Changing the side chains of a nanobody against a RelE/ParE family toxin

The target is a bacterial type II toxin-antitoxin system toxin of the RelE/ParE family: MFCIFTAQAETDLESIADYIALDNPARALSFVQEIRERCRHIAHAPRGYPLAPEYGEDIRKLPFGNYLILYTLQADDIVILHIPHSARDLPVHS

The starting binder is a nanobody, numbered sequentially along its chain: EVQLVESGGGTVQPGGSLRLSCEVSGTIDNILLYGWDRQAPGKQRELVATILDNDRTLYADSVKGRFAISRDKDKNTVYLEMNNLKPEDTAVYYCDVLWIDSETGGSKISWGQGTQVTVSS

Folding the sequences together gives this model.
Amino acid sequence: MFCIFTAQAETDLESIADYIALDNPARALSFVQEIRERCRHIAHAPRGYPLAPEYGEDIRKLPFGNYLILYTLQADDIVILHIPHSARDLPVHS
Amino acid sequence: EVQLVESGGGTVQPGGSLRLSCEVSGTIDNILLYGWDRQAPGKQRELVATILDNDRTLYADSVKGRFAISRDKDKNTVYLEMNNLKPEDTAVYYCDVLWIDSETGGSKISWGQGTQVTVSS
């Protein structure tokens, strides 16, 4: 089971990194690495995170800091769809 | 908003081939993935193939090596090439897209009407 990012999810990561780098370039790099590592751990329990029907059928959400990692299962793989800013949880878990 | 129109279904003998097409229109810049699902009578809808916005492809184990998903970006069309068809491939095949609604920021899935594929002698 592999964790695969859409092009949109990669663009989201770049935008997150750019935002953080305005104040802390080293943290921007480490935060992106932390997101990627958290995504790889989804494989331990792919269906263990809550469904997010507000984001669509078969979409699951994984909160990480001020962001939501939205993903779905496709065949035997985890697809990271996009990583929006959590409007309701800002900055609840930062 | 995204609209999908499927075509290419039909009846073939075992071992035959078909090519399904799905023309996608509307707000195509926000599409994250395109897919084909199928539903046989009395069974749950199941994933067949997916192509991501970076052209990576994923397949159900039951169709690997026989089916190929592709797209033509100039025509906004997604294809499913089905080869070596078997009776168990008989189903209604649905094209789908997962996309971001720019007004809400949320993801949505849009489905086509479906096209029948029947594999019988």

All structures and effects on binding described here are computer predictions, not measurements.

Is the Leu58Ile/Thr104Ser variant predicted to bind less well than the starting design? The binder's Leu58, in CDR2, rests against the target's Gln74 and Asp77, while Thr104 in CDR3 has no lasting contact. No, it is predicted to bind better, and it becomes the current lead. Ile58 keeps both neighbours and also reaches the target's Ile4. Ser104 makes no steady contact, so the added hydrophobic packing is the likelier explanation, though the substitutions are not tested separately.

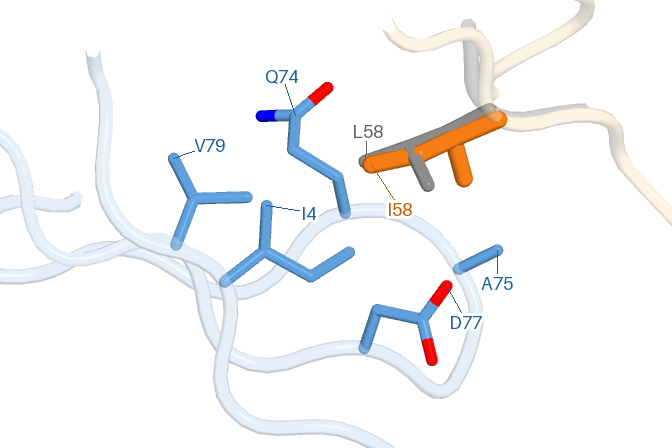
Leu58Ile near the target's Ile4, Gln74 and Asp77, with the old side chain in gray, the new one in orange and target residues in blue. Throughout, dashed lines are the polar contacts of just the one model drawn; the text counts only contacts that most of the models share.

Would Leu33Phe/Ile58Gln be preferred over the current lead? Leu33, in CDR1, touches the target's Gln74, and Ile58 sits against Ile4, Gln74 and Asp77. No, the lead is predicted to bind far better, and the variant finds no reliable binding position. A polar glutamine may suit Ile4 poorly, but the larger ring at 33 could also be responsible.

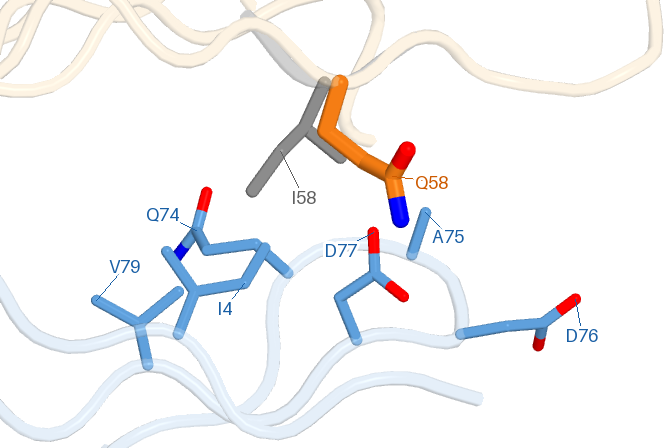
Ile58Gln laid onto the earlier design's pose, near the target's Ile4, Gln74 and Asp77.

Should Leu32Asn/Asp53Glu/Gly105Asn/Ile109His be avoided? Leu32 lies against the target's Gln8 and Leu81. Asp53 touches Thr6 and Ala7 and hydrogen-bonds to the backbone of Ala7 and Gln8, while Gly105 and Ile109 only graze His82 and Glu57, respectively. Yes, predicted binding drops sharply, leaving no trustworthy model of the complex. Asparagine offers Leu81 less hydrophobic surface, and the extra carbon of glutamate may misplace the hydrogen bonds, but neither effect is isolated.

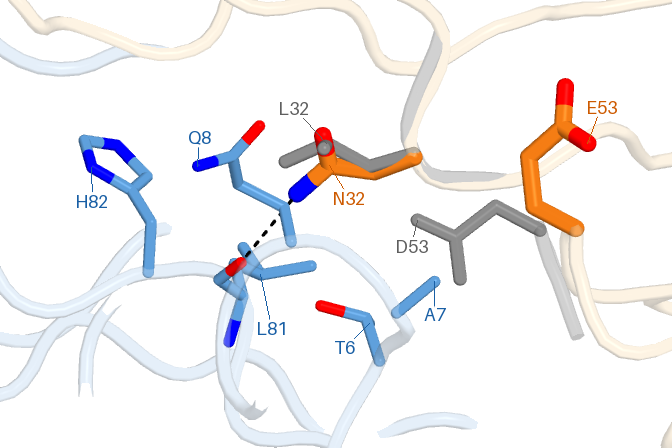
Asp53Glu and Leu32Asn with the target's Thr6, Ala7, Gln8 and Leu81.

How does Thr50Leu/Gly106Tyr alter recognition of the target? Thr50, in CDR2, touches and hydrogen-bonds to the target's Gln74, and Gly106 brushes Tyr55. Predicted recognition worsens greatly, and the binder's placement becomes uncertain. Leucine has no hydroxyl to offer Gln74, which is one plausible cause; the bulk of a tyrosine at 106 is another.

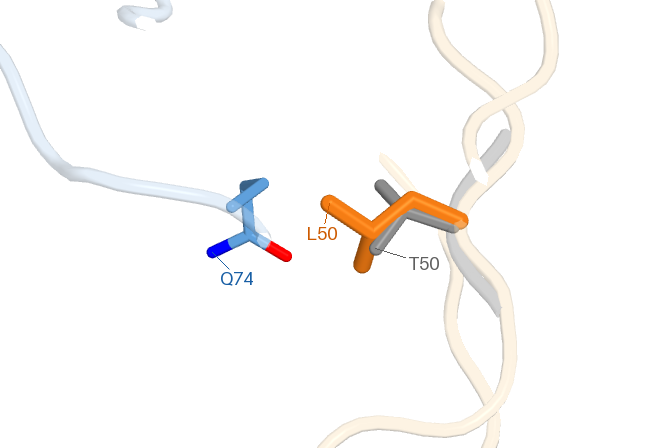
Thr50Leu laid onto the earlier design's pose, beside the target's Gln74.

Would Leu32Phe/Ser107Phe/Ile109Arg be expected to bind less well than the current lead? Leu32 contacts the target's Gln8 and Leu81, and Ile109 skims Glu57. Ser107, in CDR3, touches Ile59 and shares a backbone-to-backbone hydrogen bond with Tyr55. No, it is expected to bind better, and it takes over as the lead. Phe32 keeps the leucine's partners, and Arg109 lightly touches Thr72 and Gln74. Phe107 retains the backbone bond and spreads across Ile59, Leu81 and His82, while the binder's Ile100 loses contact with His82. A ring probably covers this largely hydrophobic patch better than serine can, although all three substitutions share the credit.

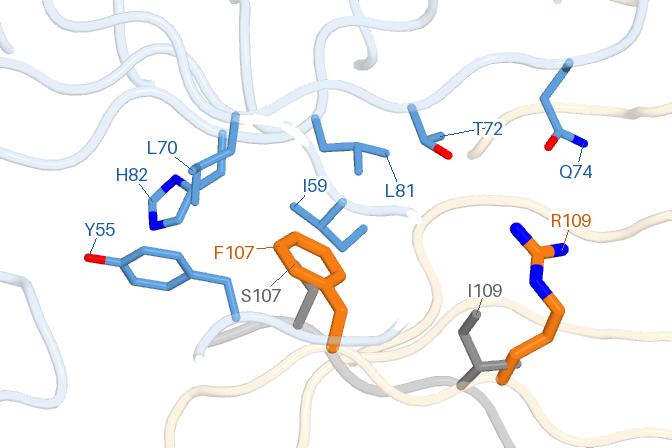
Ser107Phe and Ile109Arg with the target's Tyr55, Ile59, Thr72, Gln74, Leu81 and His82.

Would Asn30Gln/Leu33Phe be preferred over the current lead? Asn30, in CDR1, has no steady partner, and Leu33 touches the target's Gln74. No, neither design is predicted to bind better, so the lead stays. Gln30 hydrogen-bonds to Gln8, Phe33 contacts Thr72, Gln74 and Leu81, and Phe107 gains packing with Tyr55. However, Ile58 loses Gln74 and Phe107 loses His82, so gains and losses may cancel. Phe33 is tolerated here, which casts suspicion on Gln58 in the earlier pairing.

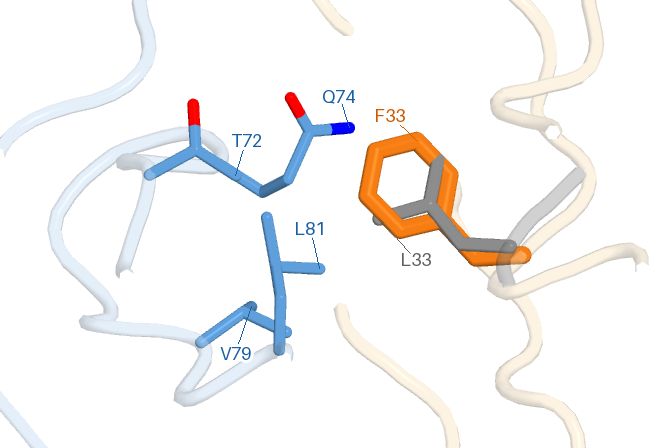
Leu33Phe among the target's Thr72, Gln74, Val79 and Leu81.

Should Phe32Thr/Leu33Phe/Thr50Ile/Ile58Thr be avoided? Phe32 covers the target's Gln8 and Leu81, Leu33 touches Gln74, Thr50 hydrogen-bonds to Gln74, and Ile58 meets Ile4, Gln74 and Asp77. Yes, modelled binding falls steeply. Thr32 reaches only Thr6, and Ile50 touches Gln74 without bonding to it. Elsewhere, Asp53 loses Thr6 and its bond to Gln8, and Leu52 loses Val79. Phe33 contacts Gln74 and Val79, and Thr58 gains a hydrogen bond to Asp77, but these apparently cannot offset the losses.

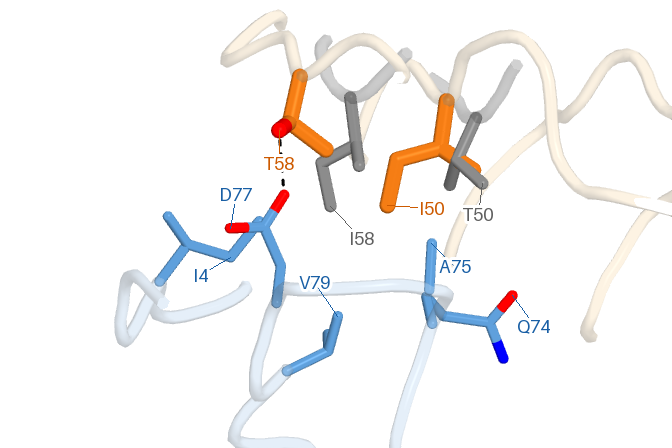
Ile58Thr and Thr50Ile with the target's Ile4, Gln74 and Asp77.

How does Leu33Arg/Phe107Trp alter recognition? Leu33 sits against the target's Gln74, while Phe107 bonds to the Tyr55 backbone and covers Ile59, Leu81 and His82. Computed recognition is far worse, with no dependable docked arrangement. Arginine may bring a charge too near hydrophobic surface, or tryptophan may be too large for the phenylalanine's space.

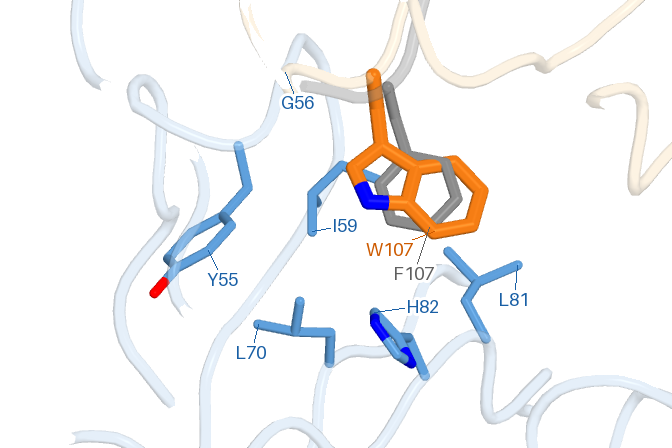
Phe107Trp with the target's Tyr55, Ile59, Leu81 and His82.

Is Phe32Pro/Thr50Leu/Asn54His/Ile58Pro predicted to bind less well than the current lead? Phe32 contacts the target's Gln8 and Leu81, and Ile58 contacts Ile4, Gln74 and Asp77. Thr50 hydrogen-bonds to Gln74, and Asn54 bonds to the Phe5 backbone while touching Ala7. Yes, it is predicted to bind much less well, and its position cannot be settled. Two prolines could distort the backbone just as two hydrogen-bonding side chains are replaced, so no single cause stands out.

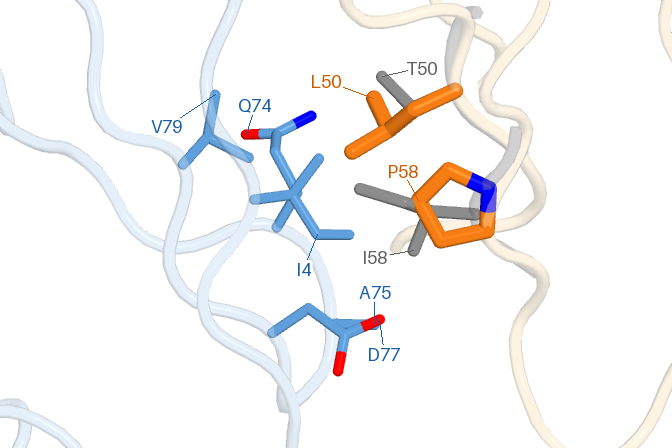
Ile58Pro and Thr50Leu laid onto the earlier design's pose, near the target's Ile4, Gln74 and Asp77.

Would Leu33Met/Arg109Gly be preferred over the current lead? Leu33 touches the target's Gln74, and Arg109 only grazes Thr72 and Gln74. No, the lead is expected to bind far better, and the variant yields no convincing complex. These modest contacts do not explain so large a loss, though glycine might loosen CDR3.

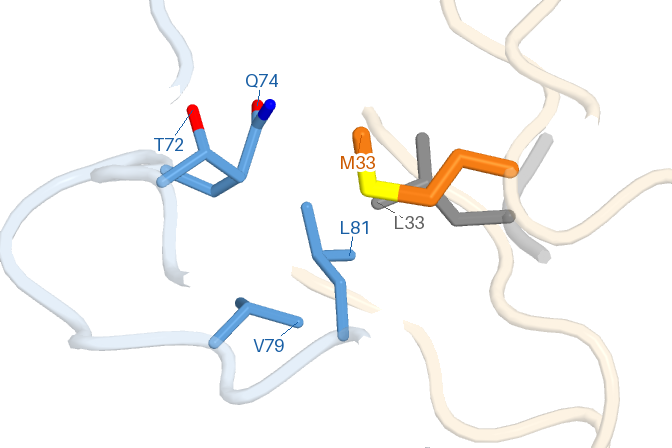
Leu33Met with the target's Thr72, Gln74, Val79 and Leu81.

Should Asn54Thr/Gly106Asp/Phe107Glu/Arg109Ser be avoided? Asn54 bonds to the target's Phe5 backbone and touches Ala7, and Phe107 bonds to Tyr55 and covers Ile59, Leu81 and His82. Gly106 brushes Tyr55, and Arg109 brushes Thr72 and Gln74. Yes, predicted binding drops heavily, and no reliable placement emerges. Two new acids face a hydrophobic patch close in sequence to the target's Glu54 and Glu57, probably a poor match, and the Phe5 bond may suffer too.

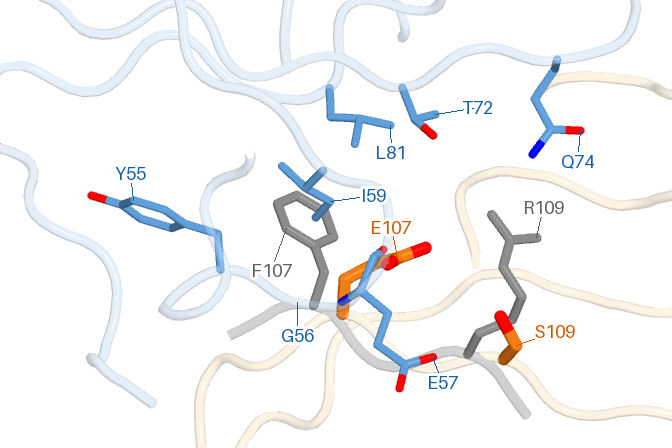
Phe107Glu and Arg109Ser with the target's Tyr55, Glu57, Ile59, Gln74 and Leu81.

How does Leu33Phe/Thr50Ser/Ile58Arg alter recognition? Leu33 touches the target's Gln74, Thr50 hydrogen-bonds to it, and Ile58 lies against Ile4, Gln74 and Asp77. Modelled recognition becomes much worse. Yet Ser50 keeps the hydrogen bond, Phe33 contacts Gln74 and Val79, and Arg58 touches Phe2 and Ile4 while forming a salt bridge with Asp77. Leu52 does lose Val79, and Phe107 loses His82, but the contacts do not account for the size of the drop. A new salt bridge is no guarantee of improvement.

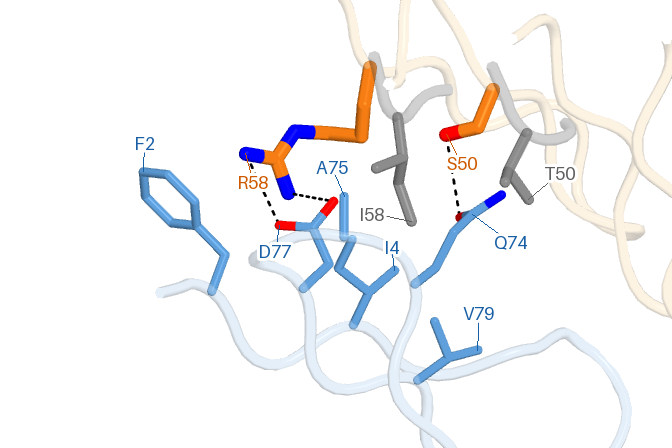
Ile58Arg and Thr50Ser with the target's Phe2, Ile4, Gln74 and Asp77.

Would Leu33Met/Asp53Lys/Asn54Gly/Phe107Tyr be expected to bind less well than the current lead? Leu33 touches the target's Gln74, Asp53 and Asn54 hydrogen-bond to the backbone of Phe5, Ala7 and Gln8, and Phe107 bonds to Tyr55 and covers Ile59, Leu81 and His82. Yes, its predicted binding is far weaker. Met33 still touches Gln74, and Tyr107 keeps the backbone bond and most of the packing. Lys53 and Gly54 have no steady contacts at all, making the lost CDR2 hydrogen bonds the likeliest cause.

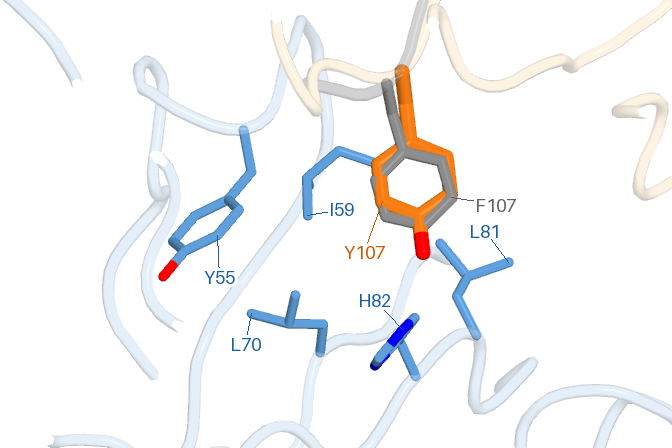
Phe107Tyr with the target's Tyr55, Ile59, Leu81 and His82.

Would Asn30Gln/Leu33Phe/Trp99Tyr/Gly106Leu be preferred over the current lead? Asn30 and Trp99, the latter in CDR3, have no lasting target contacts, while Leu33 touches the target's Gln74 and Gly106 skims Tyr55. Yes, it is predicted to bind better and becomes the lead. Gln30 bonds to Gln8, Phe33 contacts Thr72, Gln74 and Val79, and both Leu106 and Phe107 now lie against Tyr55, although Leu52 loses Val79 and Ile58 loses Gln74. Since Asn30Gln/Leu33Phe alone was neutral, the gain appears to need one or both of the other substitutions. Leu106 is the more obvious candidate, giving the tyrosine ring a hydrophobic partner, but Tyr99 could help without touching the target.

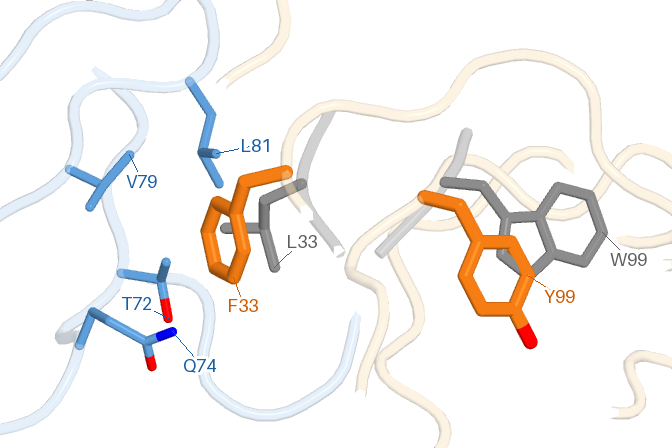
Leu33Phe and Trp99Tyr, shown with the target's Thr72, Gln74, Val79 and Leu81.

Should Gln30Arg/Arg56Asn/Glu103Val/Phe107Tyr be avoided? Gln30 bonds to the target's Gln8, Arg56 in CDR2 rests on Ile4, and Glu103 grazes Ser94. Phe107 bonds to the Tyr55 backbone and covers Tyr55, Ile59 and Leu81. Yes, computed binding drops. Arg30 preserves the Gln8 bond, and Tyr107 keeps its contacts and adds Leu70. Val103 has no steady partner, and the shorter Asn56 only skims Ile4 and Phe5. Lost packing on Ile4 may be the cost, though the new hydroxyl at 107 could also fit poorly.

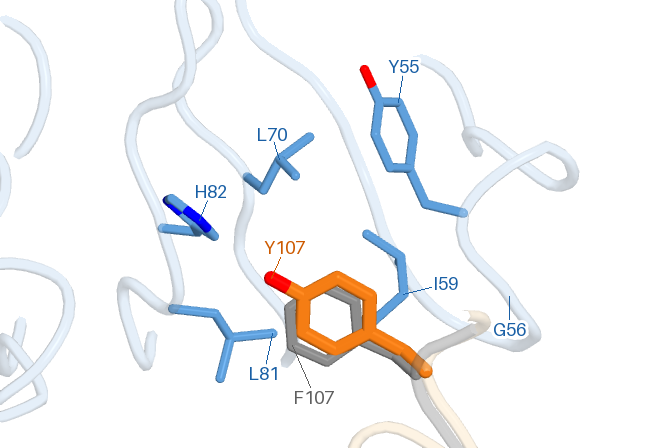
Phe107Tyr among the target's Tyr55, Ile59, Leu70 and Leu81.

How does Ser104Ala/Gly105Asp/Phe107Glu alter recognition? Ser104 and Gly105 lightly touch the target's His93 and Pro91, respectively, while Phe107 bonds to Tyr55 and covers Tyr55, Ile59 and Leu81. Predicted recognition worsens greatly. Ala104 has no steady contact, and Asp105 just reaches Val92. Glu107 still touches Tyr55 but loses the backbone bond, Ile59 and Leu81, and contacts shift in CDR1 and CDR2. A charged side chain is probably a poor cover for this hydrophobic surface.

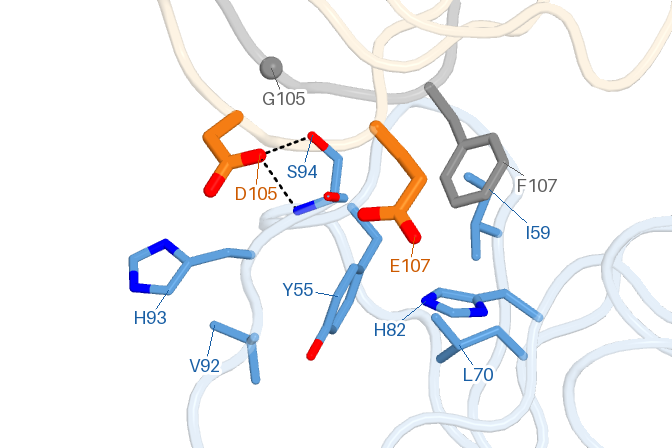
Phe107Glu and Gly105Asp with the target's Tyr55, Ile59, Val92 and His93.

Is Asp53Glu/Gly105Arg/Phe107Trp predicted to bind less well than the current lead? Asp53 touches the target's Thr6 and Ala7 and bonds to the Ala7 and Gln8 backbone, Gly105 grazes Pro91, and Phe107 bonds to Tyr55 and covers Tyr55, Ile59 and Leu81. Yes, it is expected to bind far less well. Glu53 loses both hydrogen bonds, and Arg105 only brushes Val92. Trp107 contacts Tyr55, Leu70, Leu81 and His82 but gives up Ile59 and the backbone bond. Larger side chains at 53 and 107 seem to upset the geometry these bonds need.

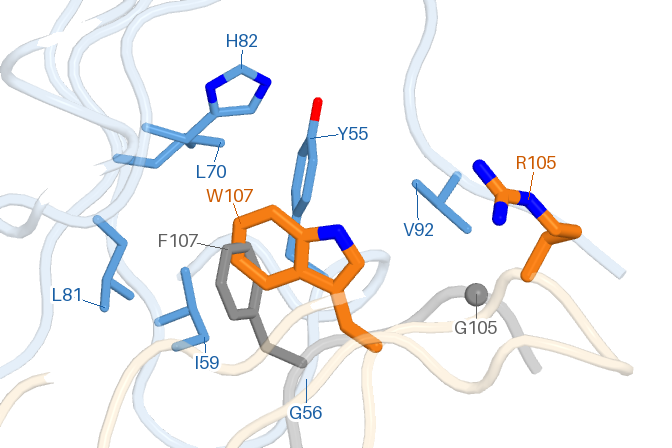
Phe107Trp and Gly105Arg with the target's Tyr55, Ile59, Leu70, Leu81, His82 and Val92.

The best design overall carries Asn30Gln/Leu32Phe/Leu33Phe/Leu58Ile/Trp99Tyr/Thr104Ser/Gly106Leu/Ser107Phe/Ile109Arg. It is predicted to bind far better than the starting nanobody, with a confidently modelled interface: EVQLVESGGGTVQPGGSLRLSCEVSGTIDQIFFYGWDRQAPGKQRELVATILDNDRTIYADSVKGRFAISRDKDKNTVYLEMNNLKPEDTAVYYCDVLYIDSESGLFKRSWGQGTQVTVSS

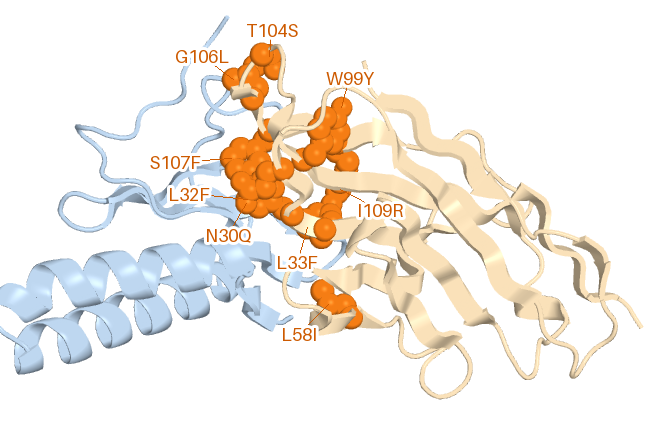
The whole final complex, with the target in pale blue, the binder in pale orange and side chains that differ from the start as orange spheres.

For this target, the predictions favor hydrophobic packing held in place by short polar side chains. In CDR3, Phe107 covers the target's Tyr55, Ile59 and Leu81 while keeping its backbone bond, with Leu106 beside Tyr55. In CDR1, Phe32 covers Thr6, Gln8 and Leu81, and Phe33 fits against Thr72, Gln74 and Val79. In CDR2, a branched hydrophobic residue at 58 suits the target's Ile4, helped by Leu52 and the long side chain of Arg56.

The favored polar contacts come from the binder's Asp53 and Asn54, which hold the target backbone at Phe5, Ala7 and Gln8, and from the Thr50 hydroxyl facing Gln74. Gln30 and Arg109 add bonds to Gln8 and Gln74, though their separate value is unproven. The predictions argue against replacing the residues at 50, 53 and 54, putting polar residues or proline at 32 or 58, and trading Phe107 for glutamate, tryptophan or tyrosine. Because every variant combines substitutions, these preferences are patterns across designs, not separately established effects.